Interviewer: The target is an AA1-like domain-containing protein: MHFFSSLVFGLGLIAGTQASPAESRGVAVVHLKFHGGPASYDLYVPEDGSVVPTNNDISVSIIDVDTPNYDAISLCTFNTPGQKALVGSTTPQGVKQITVGPPQPVLSVSCRAK

The starting nanobody is: QVQLQESGGGLVQPGGSLRLSCAASGRTSSNYYMGWFRQAPGKGREFVASINWSSGSTDYTDSVKGRFTISRDNAKNTMYLQMNNLKPEDTATYYCARARKRGNTLIVDYGAHWGQGTQVTVSS

This is the structural model for those sequences.
């Protein structure tokens, strides 16, 4: 999760423990790319269980797991309006993919460390 | 080690029927799901139907409800998909796979043993 609090400016020095990306705080981040036909978007999810909204309503059919050696199908929860099946596969380039069936929006994602 | 073999595909006209079979060989545990998945050119493998091997409980993707029926015969280690009122949109290679369930999400992991698939083509 990546955020800056507007209250930080009023409390500047105290908020120095905030406003940094999860990687600056030493929390590993998984990079996911969500595809719905020609449309796509990226999401960077901390591996600390925090829930990251996608803020995107495209109907997702494929998720690329761009972080190597991370088992997103097992370690992440993909919150969707309906029930779904997730099917893991690997591209010839070695990228792990997850097919979402039926295609639908992904509302939020949370991921855990191994 | 489980090996899976799909059969029963073919070419049919719209409105026709086919029955697919998925024969499993080797010993399988009793607490798992089996599923039918399909893949059209240029797309990933999409869920079609699943069955809990122990209870016989079934689930279907919305586009096939009322037309497709999944079943199993435990004595033969075989799962079936009866497909009625077939449409051109059902054209795909059909695969079976063992799956696990986590909450309301069915999962086929990266290392899953897939069958080789059987082609279903629906065209006039």
């Amino acid at each position: 999760m990546h955020f800056f609090s507007s209250l930080v400016f009023g409390l500047g020095l105290i908020a120095g423990t905030q406003a940094s990306p999860a990687e600056s705080r030493g929390v590993a981040v998984v990079h996911l790319k969500f595809h719905g036909g020609p449309a796509s978007y990226d999401l960077y999810v901390p591996e600390d269980g925090s829930v990251v909204p996608t803020n995107n309503d495209i109907s997702v059919s494929i998720i690329d797991v761009d972080t190597p050696n991370y088992d997103a199908i097992s370690l992440c929860t993909f919150n969707t309006p309906g029930q779904k099946a997730l099917v893991g596969s690997t591209t010839p380039q070695g990228v792990k993919q997850i097919t979402v069936g039926p295609p639908q929006p992904v509302l939020s994602v949370s991921c855990r460390a191994k | 080690q489980v090996q899976l073999q799909e059969s029963g595909g073919g070419l049919v006209q719209p409105g026709g029927s086919l029955r697919l079979s998925c024969a499993a060989s080797g010993r399988t545990s009793s607490n798992y799901y089996m599923g039918w998945f399909r893949q059209a050119p240029g797309k990933g493998r999409e869920f079609v139907a699943s069955i809990n091997w122990s209870s016989g409980s079934t689930d279907y993707t919305d586009s096939v409800k009322g037309r497709f029926t999944i079943s199993r015969d435990n004595a033969k280690n075989t799962m079936y998909l009866q497909m009625n009122n077939l449409k051109p949109e059902d054209t795909a290679t059909y695969y079976c796979a063992r799956a696990r369930k986590r909450g309301n999400t069915l999962i086929v992991d990266y290392g899953a043993h897939w069958g080789q698939g059987t082609q279903v083509t629906v065209s006039s």

Designer: Every structure and effect on binding here is computed by a predictive model, not measured.

Interviewer: The first round changes the binder's D to E at position 109, in CDR3. What happens?

Designer: D109 only grazes target I73, S74 and G88. The mutation ranks worse, so the start remains the working design. Glutamate hydrogen-bonds to target S74 but comes near target D71, where like charges may offset that gain.

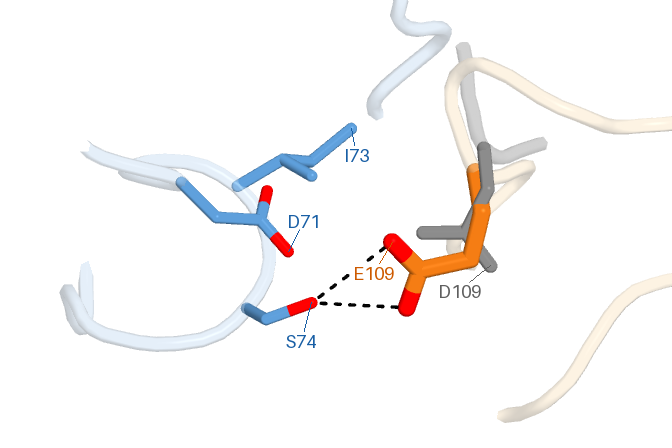
D to E at position 109, with the old side chain gray, the new one orange, and target D71, I73 and S74 blue. Only one of the repeated predictions is pictured each time, with dashes for its possible hydrogen bonds; the text goes by what most predictions agree on, which may be fewer bonds.

Interviewer: What about Y to P at position 110?

Designer: This CDR3 tyrosine rests against target I73, G88, S89 and K96. Proline ranks worse. It keeps those contacts except K96, suggesting that the tyrosine's reach matters.

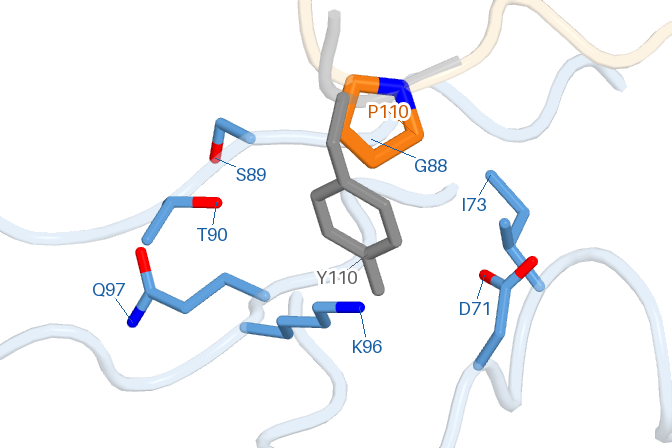
Y to P at position 110, near target I73, G88, S89 and K96.

Interviewer: And T to S at position 105, also in CDR3?

Designer: Threonine hydrogen-bonds to target K84 and lies against K84 and L86. Serine ranks better and enters the working design. The local contacts persist, while binder framework residue E46 gains target G101 and P102, and binder F37 shifts from target V87 to A85. Losing a methyl group may let the nanobody settle differently.

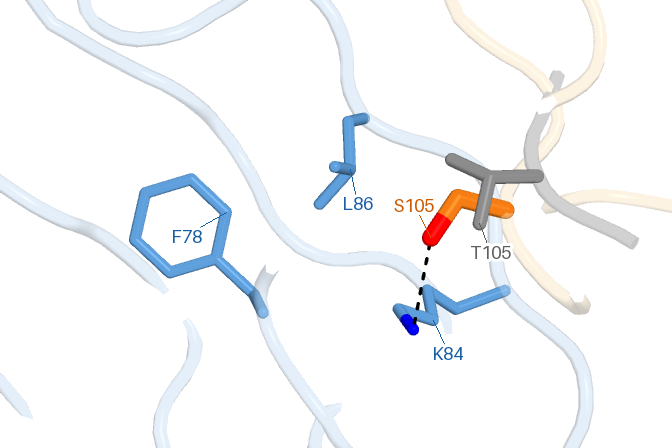
T to S at position 105, beside target F78, K84 and L86.

Interviewer: On that background, how does D to E at position 109 fare?

Designer: The aspartate still just brushes target I73, S74 and G88. This time the mutation ranks about the same, and it is not kept. Glutamate again bonds to target S74 near D71, so these contacts don't explain the differing outcomes.

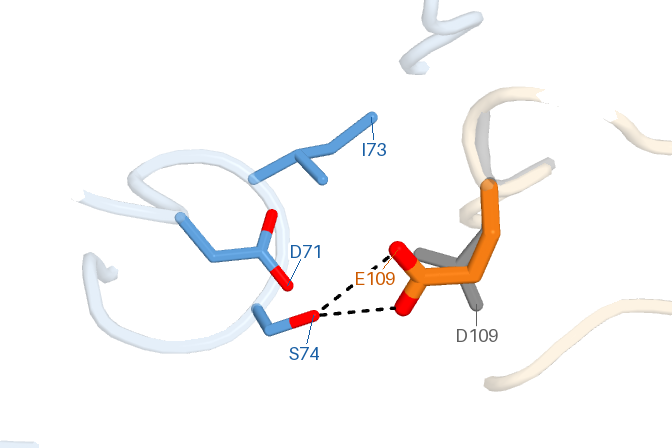
D to E at position 109, with target D71, I73 and S74.

Interviewer: What does D to I at position 59 do?

Designer: That CDR2 aspartate hydrogen-bonds to target Q83. With isoleucine, the design ranks worse. The new side chain touches Q83 but cannot make the bond, which may be the cost.

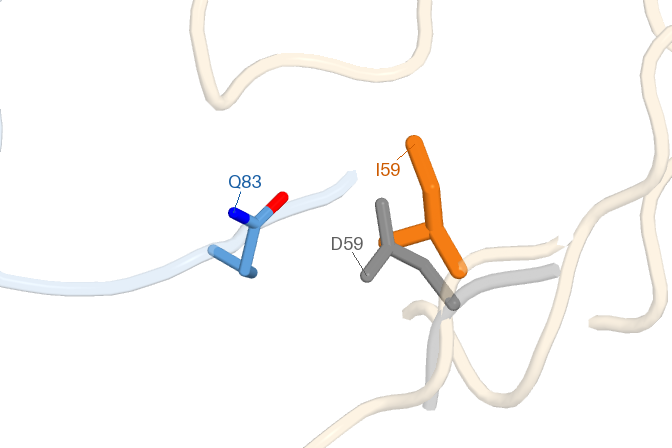
D to I at position 59, next to target Q83.

Interviewer: Suppose D to Y at position 59 comes with D to Y at position 109.

Designer: Binder D59 has its bond to target Q83, and binder D109 skims target I73, S74 and G88. The pair ranks worse. Y59 bonds to the backbone of target Q83 and meets P102, while Y109 leans on target S74. Binder E46 loses target G101 and P102. The bulky rings may shift the framework, but neither mutation can be blamed alone.

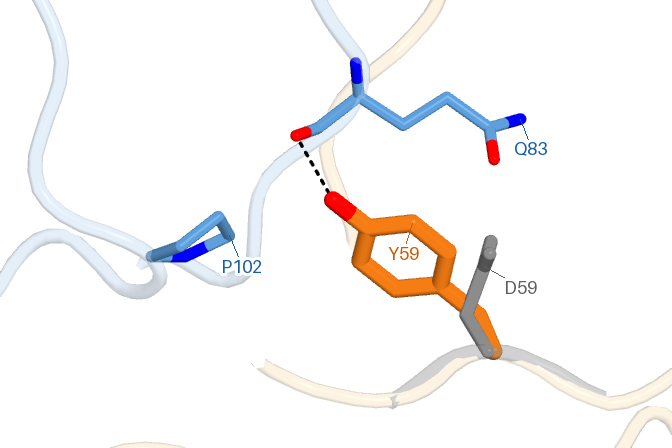
D to Y at position 59, near target Q83 and P102, with the old binder laid onto the new pose.

Interviewer: How about V to S at position 108?

Designer: This CDR3 valine pairs its backbone with target L86 and G88, and its side chain sits against target V87. Serine ranks far worse. The pairing survives, but the V87 contact goes, as do the framework's contacts with target G101 and P102. A branched, nonpolar side chain probably helps seat the loop along this target strand.

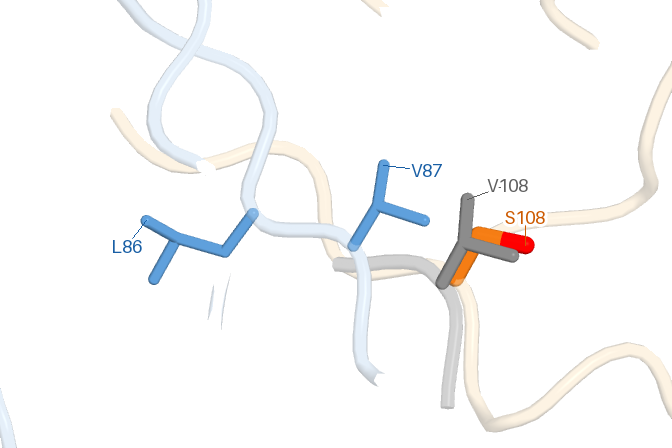
V to S at position 108, alongside target L86 and V87.

Interviewer: And S to Q at position 105?

Designer: Serine bonds to target K84 and touches L86. Glutamine ranks worse. It reaches target T77 and the backbone of C76 and F78, but gives up the K84 bond, and binder E46 loses target G101 and P102. The longer side chain seems to disturb the fit despite its new hydrogen bonds.

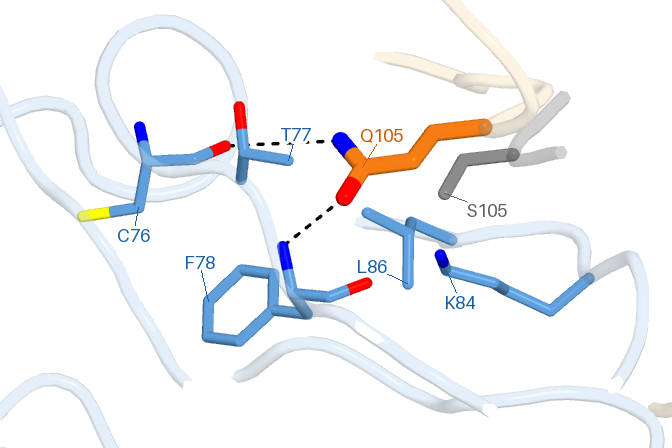
S to Q at position 105, among target C76, T77, F78, K84 and L86.

Interviewer: What comes of S to G at position 30, in CDR1?

Designer: S30 has no lasting contact with the target. The mutation ranks better and joins the working design. Glycine has none either, so the contacts don't explain the gain.

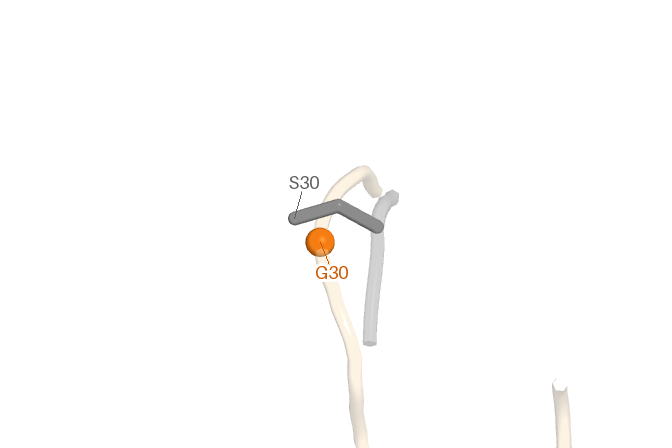
S to G at position 30, with no target residue close enough to draw.

Interviewer: Next is Y to W at position 110.

Designer: The tyrosine now touches target I73, G88, S89, K96 and Q97, and bonds to the Q97 backbone. Tryptophan ranks far worse. Yet it adds target V65, D71 and I98, plus a bond to the S89 backbone, so the contacts offer no clear cause. Taken with proline, this suggests a site suited to tyrosine's size and shape.

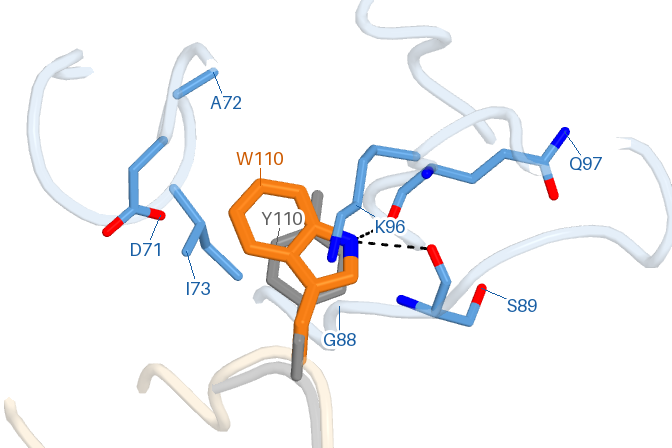
Y to W at position 110, amid target D71, I73, S89, K96 and Q97.

Interviewer: Where does D to N at position 109 land?

Designer: The aspartate makes only glancing contact with target I73, S74 and G88. The ranking is essentially unchanged, and D109 stays. Asparagine is just as peripheral, and binder R100 loses its bond to target S74. Simply removing the charge appears to bring no net benefit.

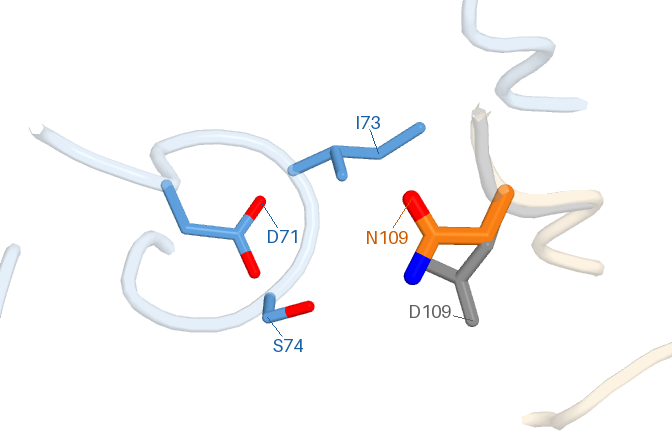
D to N at position 109, near target D71, I73 and S74.

Interviewer: And S to M at position 105?

Designer: Serine lies against target K84 and L86, bonding to the lysine. Methionine ranks far worse. It contacts target T77, K84 and L86 without that bond, and binder E46 again loses target G101 and P102. Together with threonine and glutamine, it points to a preference for a very small polar residue.

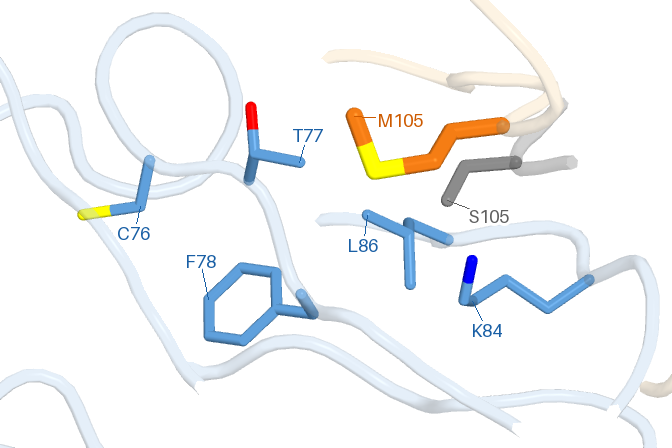
S to M at position 105, beside target T77, K84 and L86.

Interviewer: This round combines Y to D at position 33 with D to G at position 109.

Designer: Y33, in CDR1, has no stable target contact, and D109 lightly brushes target I73, S74 and G88. The combination ranks better, and both mutations are carried forward. D33 has no stable contact either, while G109 only grazes target G88. Binder K101 gains a bond to target Q83 as binder R100 loses its bond to target S74. Glycine might let CDR3 relax, but either mutation could be responsible.

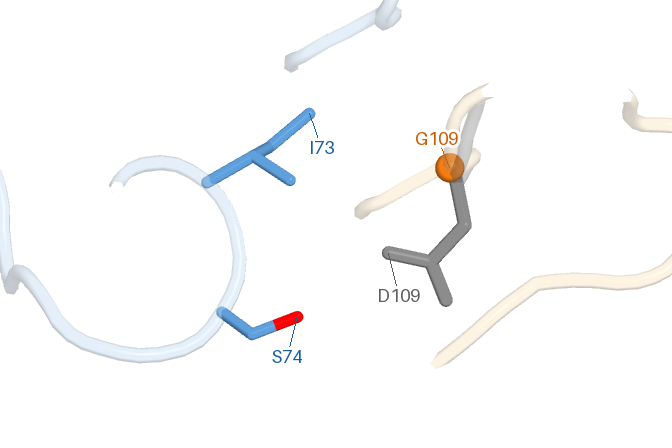
D to G at position 109, with target I73 and S74.

Interviewer: What about L to Y at position 106 with V to Y at position 108?

Designer: Both old residues pair with the target's backbone, L106 with K84 and L86, and V108 with L86 and G88. The valine also touches target V87. This variant ranks far worse. The pairing holds, with Y106 against target Q83 and Y108 against target A85 and V87, but binder E46 loses its target contacts and binder F47 loses target Q83. One or both rings may push the framework aside.

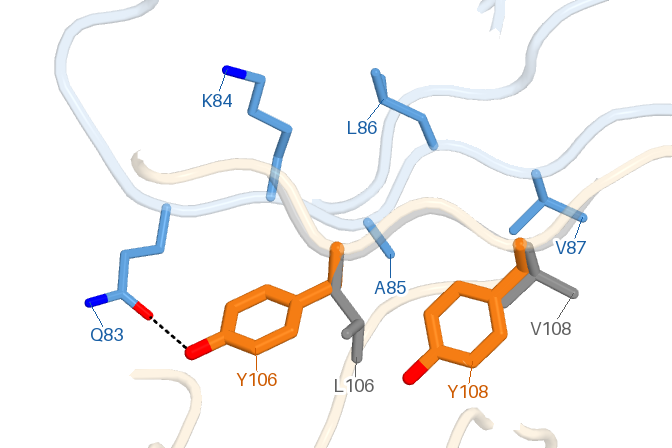
L to Y at position 106 and V to Y at position 108, along target Q83 through V87.

Interviewer: And N to Q at position 104 with V to N at position 108?

Designer: N104, in CDR3, hydrogen-bonds to target K84 and the backbone of T80, G82 and K84, and nestles against G82 and Q83. V108 runs along target L86 through G88. The result ranks far worse. The model cannot place this binder reliably, so there are no new contacts to interpret. A polar residue at 108 is a plausible cause, given the serine result, but the effects cannot be separated.

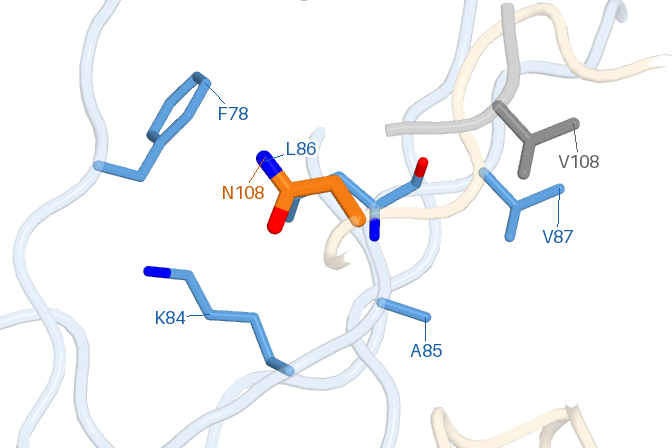
V to N at position 108, near target K84 through V87, with the variant laid onto the earlier design's pose.

Interviewer: How does G to E at position 103 do?

Designer: This CDR3 glycine scarcely reaches target Q83. Glutamate ranks about level and is not adopted. It only skims target T77 and Q83, which may be why it is tolerated.

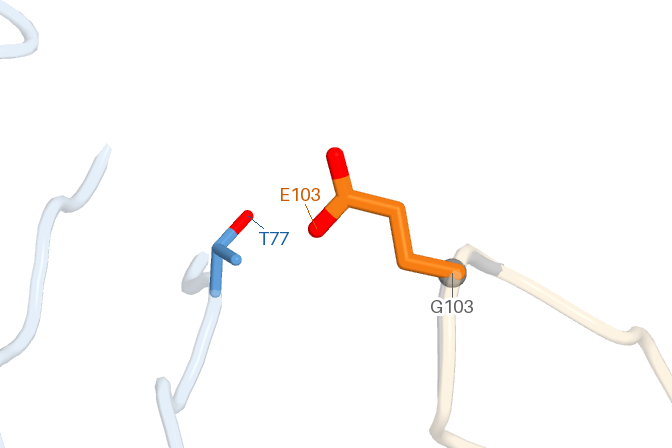
G to E at position 103, near target T77.

Interviewer: Which design is best overall?

Designer: The one with S to G at position 30, Y to D at position 33, T to S at position 105 and D to G at position 109. It ranks far better than the start, and its interface is predicted with confidence.

Its sequence is: QVQLQESGGGLVQPGGSLRLSCAASGRTSGNYDMGWFRQAPGKGREFVASINWSSGSTDYTDSVKGRFTISRDNAKNTMYLQMNNLKPEDTATYYCARARKRGNSLIVGYGAHWGQGTQVTVSS

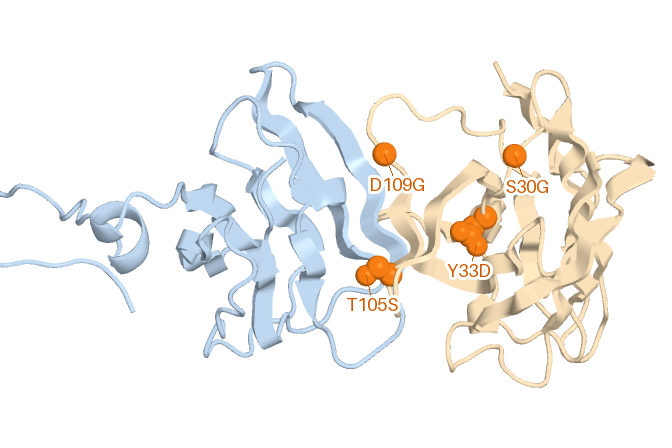
The whole final complex, with the target pale blue, the binder pale orange, and side chains that differ from the start as orange spheres.

Interviewer: So what does this target want from a binder?

Designer: The predictions favor a CDR3 that pairs with the target strand from K84 to G88 through the backbone of binder L106 and V108. Binder R102 and N104 add hydrogen bonds to the target's backbone, I107 covers target I73 and L86, and framework F37, E46, F47 and W114 meet the target around A85, V87, G101 and P102.

Among the binder side chains tried, they favor small, polar serine at 105, compact, nonpolar valine at 108, tyrosine at 110 and aspartate at 59. Glycine at 30 is also favored, while glycine at 109 is supported only together with aspartate at 33. They argue against long side chains at 105, polar ones at 108, paired tyrosines at 106 and 108, and proline or tryptophan at 110, even when a replacement offers extra contacts.